Antibody recognition of 3-hydroxyacyl-CoA dehydrogenase

The target is 3-hydroxyacyl-CoA dehydrogenase from Enterobacteriaceae, or possibly one domain of it. Its site consists largely of helices and an adjoining loop, where hydrophobic side chains lie among charged ones.

Target sequence: MSCCWRLEGETALALSIKHHRPVVVYDLCASDTVVLAAAATNAPAATDKAVHYFQQQGKKVLRIADYPGLLVWRTVAMLINEALDAVQKGVASPQDVDTAMRLGVNYPHGPLAWGERLGWRRVLQLLENLQHHYGEERYRPSSLLRQKALMEKHHEQ

The binder is an antibody Fv with heavy (HC) and light (LC) chains.

Starting design: VH: QVQLQETGGGLVQPGGSMKISCVTSGFTLSKSDMSWVRQSPGKGLEWVAEIWGELFFGTTYYAPSVKGRFTVSRDDSQNMVYLQMNNLRAEDTGIYYCAQTNYRYQSLDYWGQGTTVTVSS VL: DIVLTQTPLTLPVSPGQRATISCRASQSLTAAKYNLLNWYQQKPGQPPKLLVHAASKLASGVPARFSGSGSGTDFTLTIHPVEPEDFATYYCQQFLQDPHTFGGGTKLEIK

Predicted structure:
Amino acid sequence: MSCCWRLEGETALALSIKHHRPVVVYDLCASDTVVLAAAATNAPAATDKAVHYFQQQGKKVLRIADYPGLLVWRTVAMLINEALDAVQKGVASPQDVDTAMRLGVNYPHGPLAWGERLGWRRVLQLLENLQHHYGEERYRPSSLLRQKALMEKHHEQ
Amino acid sequence: QVQLQETGGGLVQPGGSMKISCVTSGFTLSKSDMSWVRQSPGKGLEWVAEIWGELFFGTTYYAPSVKGRFTVSRDDSQNMVYLQMNNLRAEDTGIYYCAQTNYRYQSLDYWGQGTTVTVSS
Amino acid sequence: DIVLTQTPLTLPVSPGQRATISCRASQSLTAAKYNLLNWYQQKPGQPPKLLVHAASKLASGVPARFSGSGSGTDFTLTIHPVEPEDFATYYCQQFLQDPHTFGGGTKLEIK
Repeated sequence: MSCCWRLEGETALALSIKHHRPVVVYDLCASDTVVLAAAATNAPAATDKAVHYFQQQGKKVLRIADYPGLLVWRTVAMLINEALDAVQKGVASPQDVDTAMRLGVNYPHGPLAWGERLGWRRVLQLLENLQHHYGEERYRPSSLLRQKALMEKHHEQ
Repeated sequence: QVQLQETGGGLVQPGGSMKISCVTSGFTLSKSDMSWVRQSPGKGLEWVAEIWGELFFGTTYYAPSVKGRFTVSRDDSQNMVYLQMNNLRAEDTGIYYCAQTNYRYQSLDYWGQGTTVTVSS
Repeated sequence: DIVLTQTPLTLPVSPGQRATISCRASQSLTAAKYNLLNWYQQKPGQPPKLLVHAASKLASGVPARFSGSGSGTDFTLTIHPVEPEDFATYYCQQFLQDPHTFGGGTKLEIK
């Protein structure tokens, strides 16, 4: 049976190897379209089963390459990181950033609220995976993100 | 016409459990943030729990007073929002409202009629 | 938690008069030049009804005799002129940070 994963910072391939199962990863998406990636090791039937599962729910399935955070989750994580960098540098308070994004730009919620509810460690893990995968400066986690992720882990004890 | 109706309240003993429901109509529930708010004579209005719409697949928030004891959930296909309340205390007594939350202003734009939960020996 | 203190607790007023209700926050509710406070009206036996969002923006269908103002820690809801249907309890609510807290209410009563 194929496994469908959401909000994982790992590729479908990494998860498939780790859990010894066919894996499909799907993106953070609130539309009629499901964006997903399949592990390269999946039997075609296992991937087809996952695609049919979403199609039976009336979703259009868009398959993309198996990269960390796919499309939407990666973008959300980068916005969260940029917001934290601005807060760290004293450009704005967390409340100022989220308020400006909600009320000034008409964004659903704000990047600080997103990070709090999605989990700072998940955001950190995704950015580390992206940085490892691509080696690009834009994926470097901010110091404040690392601090929030550490505090989150401590409080779970 | 946005309509919200709570059901499932009643009398429960301290330490007991209760699940209350909110039936919704007149809007697309899957695209809406929803909240539970309670009202009591001693504490007034208190925001209890919130569940975001489909963008973040029902991520939740709980007030510190109920975190770990209450679970908010949704069934968008049936236009239902639920609040499972465990280990109830006398201080949980009140009228429980479900409300449609405006994500821009965090205002409670539409409220149900409320259902009364009484926690008493 | 942000504490909202409403004054007065009870406000006797005659129809046709001006009613002024105050909400004072334990910390500033201003962020990015917006005021993160909402107002609600509640009549006996009914749920609260949204009147004002973001301190000064009237909700849809709310009569122009209602107005909100203020910034920082001090906010005001004004009703002028008071109509018979306006006798109710009024609550402020902040949305600067979780948990979103409410004021204790101001009961507008007929004088």

Numbering is sequential along each chain, and residues without an HC or LC label belong to the target. All structures and binding outcomes here are computed predictions, not measurements.

At the outset, HC Trp52 lies against His109, Ala113, Trp114 and Arg117, while HC Glu50 forms a salt bridge with Arg117. CDR-H3 meets Leu103 and Pro108, and the LC covers the helical stretch from Gln95 to Leu103. Each round tests a mutation on the working design, the best one so far.

Round 1 changes HC Phe57 to Tyr in CDR-H2, and predicted binding moves sharply upward. The phenylalanine touches Cys29, whereas the tyrosine settles among Arg6, Leu7, Asp27, Trp73 and Trp114, hydrogen bonding to Asp27 and the Trp73 backbone. Nearby, HC Glu54 gains a backbone hydrogen bond to Arg6, contact with Leu28 and a salt bridge with Lys59. The new hydroxyl probably helps anchor the loop. The mutation is kept.

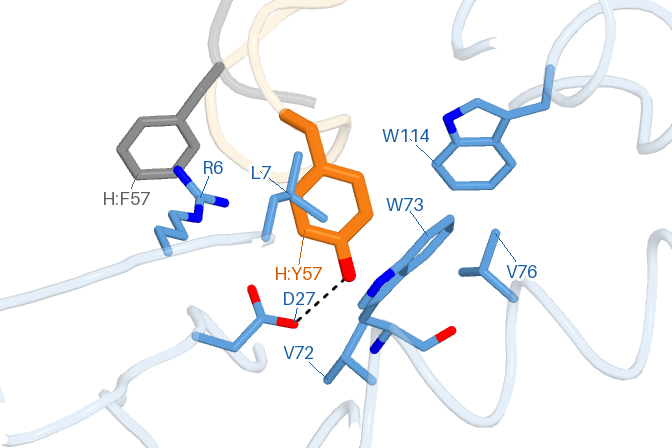
HC Phe57 to Tyr, with the old side chain gray, the new one orange, and target residues including Arg6, Asp27, Trp73 and Trp114 blue. Each close-up shows one of several predicted models, with close polar atoms joined by dashes; the text follows the consensus of the predictions, so the two can differ.

Round 2 changes HC Lys31 to Leu in CDR-H1. In this variant, interaction with the target is predicted to be strongly disfavored. The lysine rests against Ser31, but with leucine the complex cannot be modelled reliably. A branched hydrocarbon may be a poor substitute for a flexible, charged side chain here. Lysine stays.

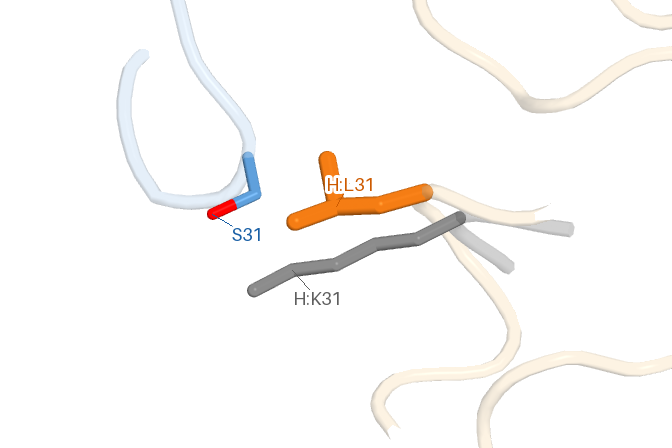
HC Lys31 to Leu, shown with target Ser31.

Round 3 applies LC Tyr34 to Gly, in CDR-L1, to the working design, and this heavily disfavors predicted binding. The tyrosine covers Thr99, Leu103 and Gly104 and hydrogen bonds to the Leu103 backbone. Glycine yields no dependable binding geometry, plausibly because it removes that side chain and loosens the loop. The mutation is dropped.

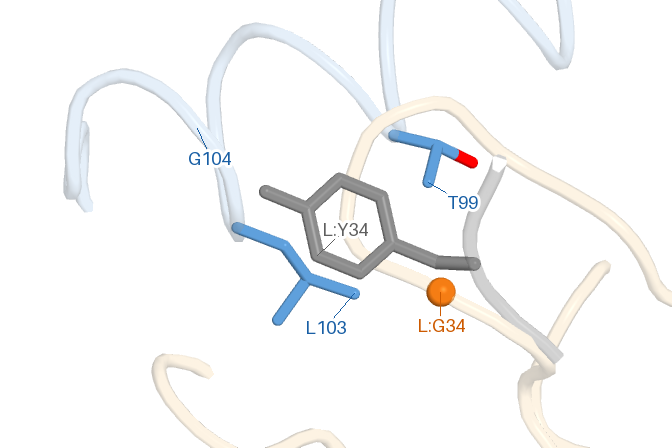
LC Tyr34 to Gly, laid onto the earlier design's pose, with target Thr99, Leu103 and Gly104.

In round 4, under HC Lys31 to Ala, computed affinity goes down. Alanine loses the contact with Ser31 and finds no lasting replacement, which suggests that a methyl group is too short to reach the target. The working design is unchanged.

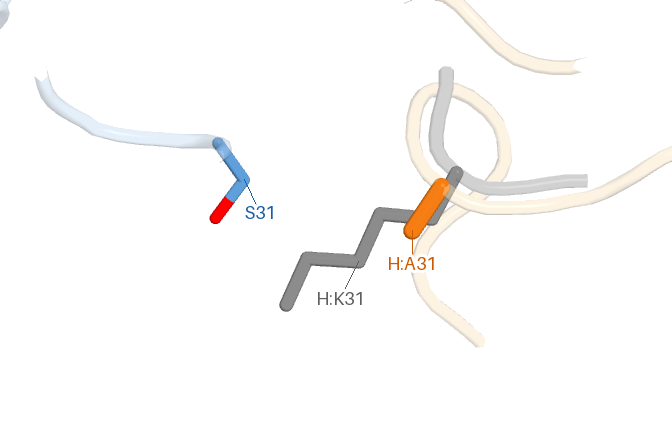
HC Lys31 to Ala, shown with target Ser31.

Round 5 changes LC Tyr34 to Arg, which is predicted to reduce affinity greatly compared with the working design. The tyrosine's fit over Thr99, Leu103 and Gly104 gives way to an uncertain placement of the antibody. Length and hydrogen bond donors apparently cannot replace a neutral aromatic ring here, and tyrosine remains.

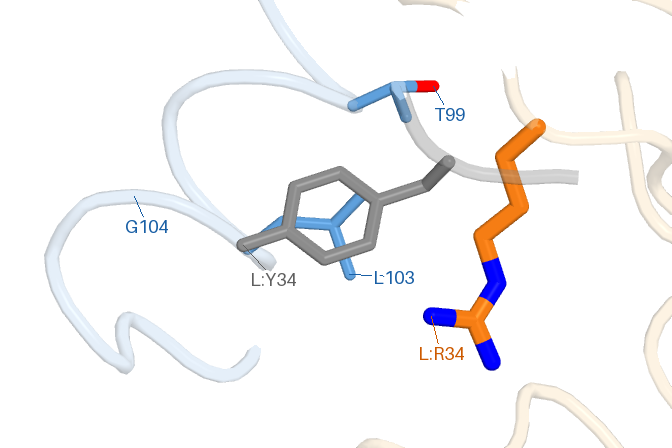
LC Tyr34 to Arg, shown with target Thr99, Leu103 and Gly104.

Round 6 changes LC Asp98 to Ala in CDR-L3, and the verdict is much poorer predicted binding. The aspartate forms a salt bridge with Arg117, which alanine cannot do, and the variant has no well-defined docked arrangement. Charge pairing at Arg117 seems to matter, so aspartate is retained.

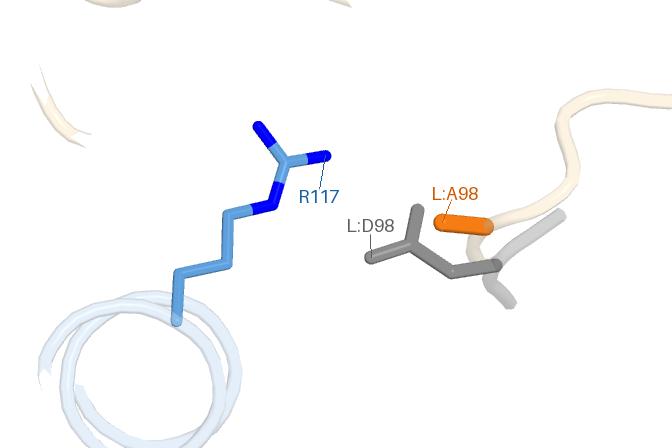
LC Asp98 to Ala, laid onto the earlier design's pose, with target Arg117.

Round 7 changes LC Ala31 to Thr in CDR-L1, and the direction of predicted binding is downward. Alanine sits against Gln95 and Thr99. Threonine keeps Thr99 and trades Gln95 for a hydrogen bond to Asp96. Across the interface, HC Glu54 loses Arg6, Leu28 and Lys59, although neighboring aromatic residues gain contacts. The larger side chain may shift the antibody enough to cost more than its new bond repays. Alanine stays.

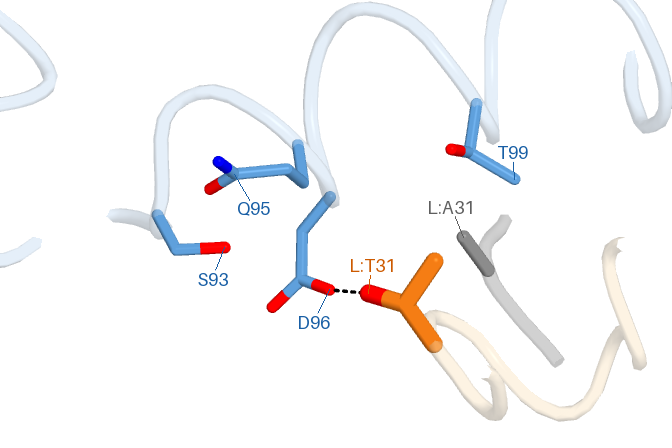
LC Ala31 to Thr, shown with target Ser93, Gln95, Asp96 and Thr99.

Round 8 changes HC Phe56 to Lys in CDR-H2, a variant in which binding is expected to be disfavored. The phenylalanine lies on Pro108, His109 and Trp114, whereas the lysine ends up near the similarly charged Lys59. The hydrogen bond from HC Asp33 to His109 also disappears. Lost ring packing and charge repulsion probably both contribute, and the mutation is discarded.

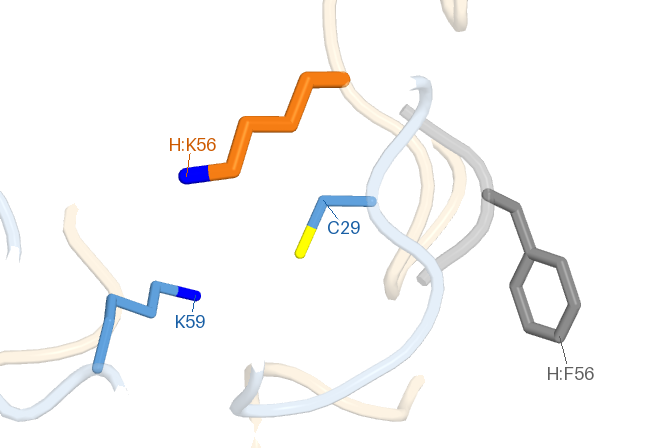
HC Phe56 to Lys, with the old binder laid onto the new pose, beside target Cys29 and Lys59.

In round 9, HC Phe56 to Tyr, applied to the working design, favors predicted binding. The ring keeps its contacts with Pro108, His109 and Trp114, and elsewhere HC Tyr103 gains a hydrogen bond to Asn106. The added hydroxyl has no evident partner, so its benefit may be indirect. The mutation is carried forward.

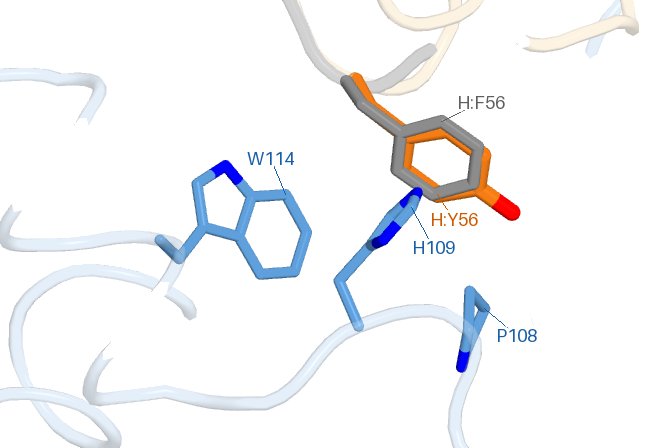
HC Phe56 to Tyr, shown with target Pro108, His109 and Trp114.

In round 10, under LC Leu96 to Ile in CDR-L3, modelled affinity goes up. Both isomers touch Gln95, while HC Tyr103 gains contact with His109 and gives up its bond to Asn106. Branching closer to the backbone may adjust the fit, but the contacts do not clearly explain the gain. Isoleucine joins the working design.

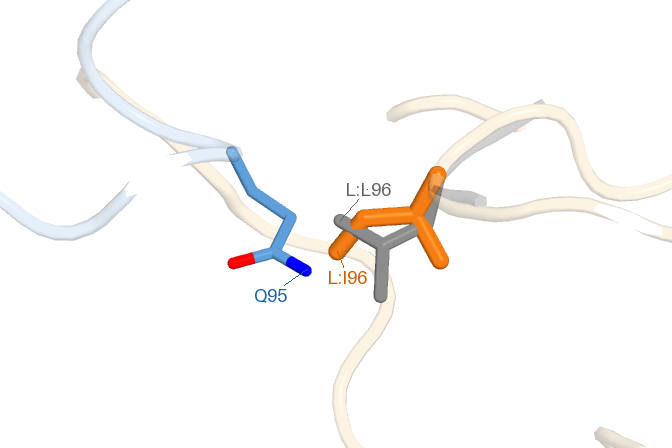
LC Leu96 to Ile, shown with target Gln95.

Round 11 changes HC Tyr103 to His in CDR-H3, which is predicted to reduce affinity sharply relative to the working design. Histidine still meets Pro108, but lacks the tyrosine's His109 contact and backbone hydrogen bond to Arg102. HC Lys31 and HC Glu54 also lose contacts, while HC Tyr56 and HC Tyr57 gain some. The smaller, more polar ring appears to reseat the HC loops unfavorably, and it is not kept.

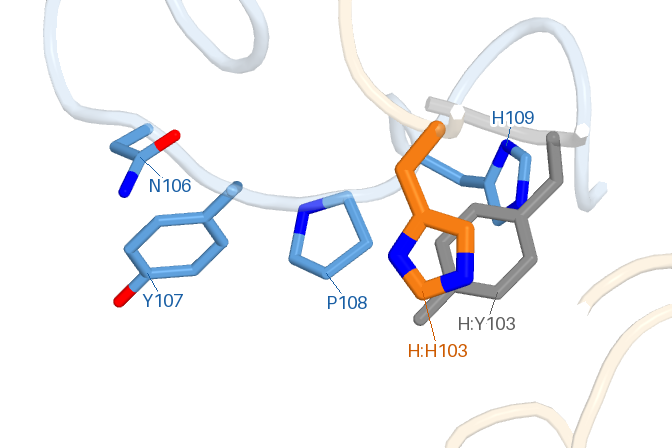
HC Tyr103 to His, shown with target Asn106, Tyr107, Pro108 and His109.

Round 12 tests HC Lys31 to Leu on the updated working design, and the result is far poorer predicted binding. This time leucine touches Ser31 just as lysine does, so the contacts leave the loss unexplained. Lysine's charge or ease of hydration may matter, which would also fit the alanine result. Lysine again stays.

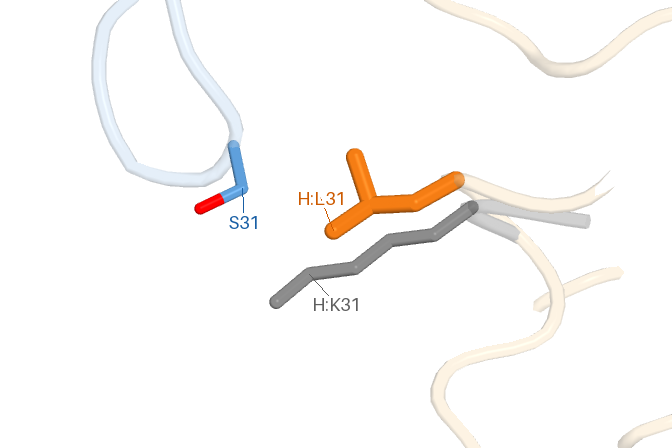
HC Lys31 to Leu, drawn beside target Ser31.

Round 13 changes HC Tyr57 to Phe, and predicted binding moves downward. The ring remains against Arg6, Leu7, Trp114 and Leu118 and picks up Val76, but its contact and hydrogen bond with Asp27 are gone. With so much packing preserved, the loss points to the hydroxyl itself. Tyrosine is retained.

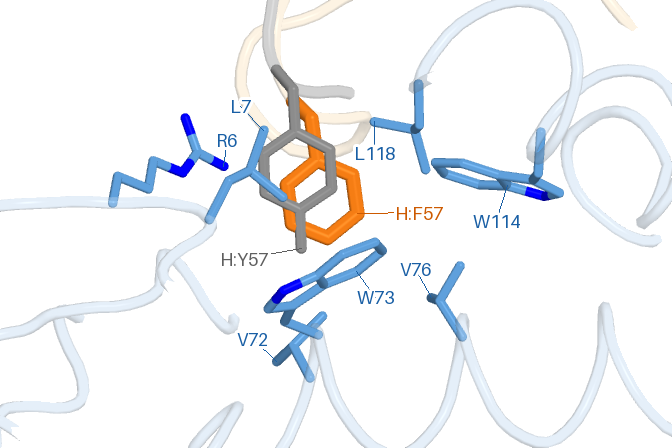
HC Tyr57 to Phe, with target residues including Arg6, Leu7, Val76, Trp114 and Leu118.

Round 14 changes HC Tyr105 to Val in CDR-H3, and interaction with the target is expected to be strongly disfavored. Tyrosine lies against Leu103, which valine only grazes. Contacts also shift elsewhere, with HC Trp52 losing Ala113 and HC Arg104 gaining a hydrogen bond to Asn106. Valine is probably too short to cover Leu103, and it is set aside.

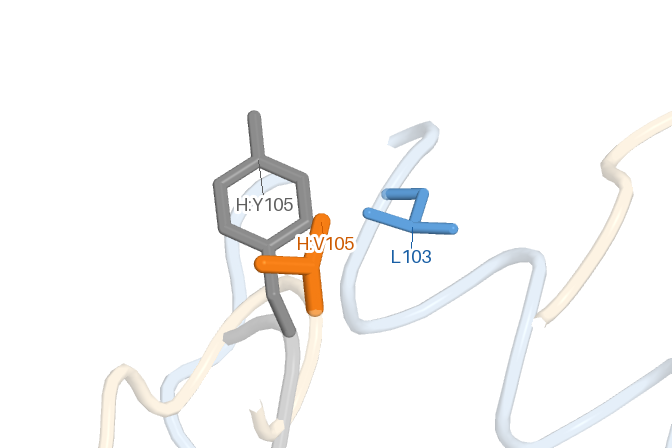
HC Tyr105 to Val, shown with target Leu103.

Round 15 applies HC Arg104 to Tyr, also in CDR-H3, and this greatly disfavors computed binding. The arginine rests on Leu103, hydrogen bonds to that residue's backbone, and uses its own backbone to bond with Arg102. Tyrosine gives no trustworthy model of the complex, perhaps because a rigid ring cannot reproduce arginine's reach and bonding geometry. Arginine remains.

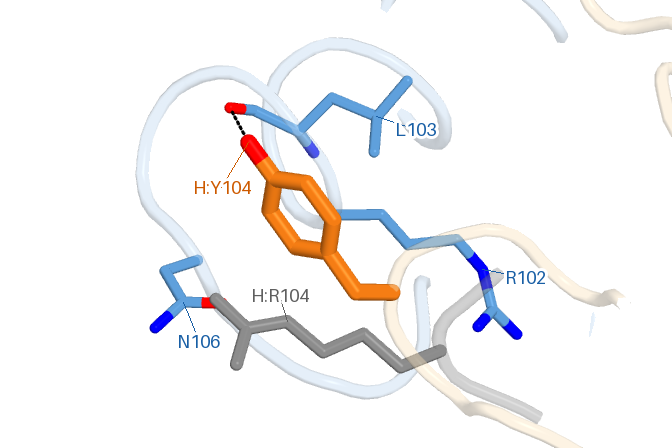
HC Arg104 to Tyr, shown with target Arg102, Leu103 and Asn106.

The best design overall combines HC Phe57 to Tyr, HC Phe56 to Tyr and LC Leu96 to Ile. It is predicted to bind far better than the starting design, and its interface is modelled with confidence.

Final design: VH: QVQLQETGGGLVQPGGSMKISCVTSGFTLSKSDMSWVRQSPGKGLEWVAEIWGELYYGTTYYAPSVKGRFTVSRDDSQNMVYLQMNNLRAEDTGIYYCAQTNYRYQSLDYWGQGTTVTVSS VL: DIVLTQTPLTLPVSPGQRATISCRASQSLTAAKYNLLNWYQQKPGQPPKLLVHAASKLASGVPARFSGSGSGTDFTLTIHPVEPEDFATYYCQQFIQDPHTFGGGTKLEIK

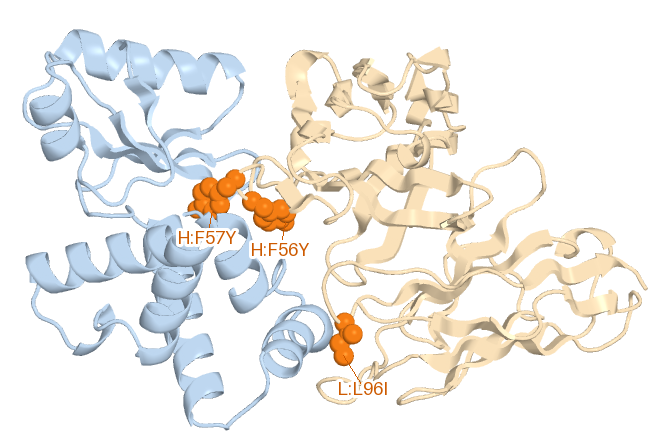
The whole final complex, with the target pale blue, the binder pale orange, and side chains that differ from the start as orange spheres.

Against this target, the predictions favor aromatic packing secured by polar bonds. In CDR-H2, that means tyrosine at HC 57 to reach Asp27, and a ring at HC 56, preferably tyrosine, over Pro108, His109 and Trp114, alongside the untested HC Trp52. The surface from Arg102 to His109 is best served by HC Tyr103, HC Arg104, HC Tyr105 and LC Tyr34, while Arg117 calls for an acidic partner at LC 98. The predictions also prefer lysine at HC 31, a small alanine at LC 31 and isoleucine at LC 96. They weigh against shrinking the interface tyrosines, replacing rings with positive charges, and exchanging the charged contact residues for neutral ones.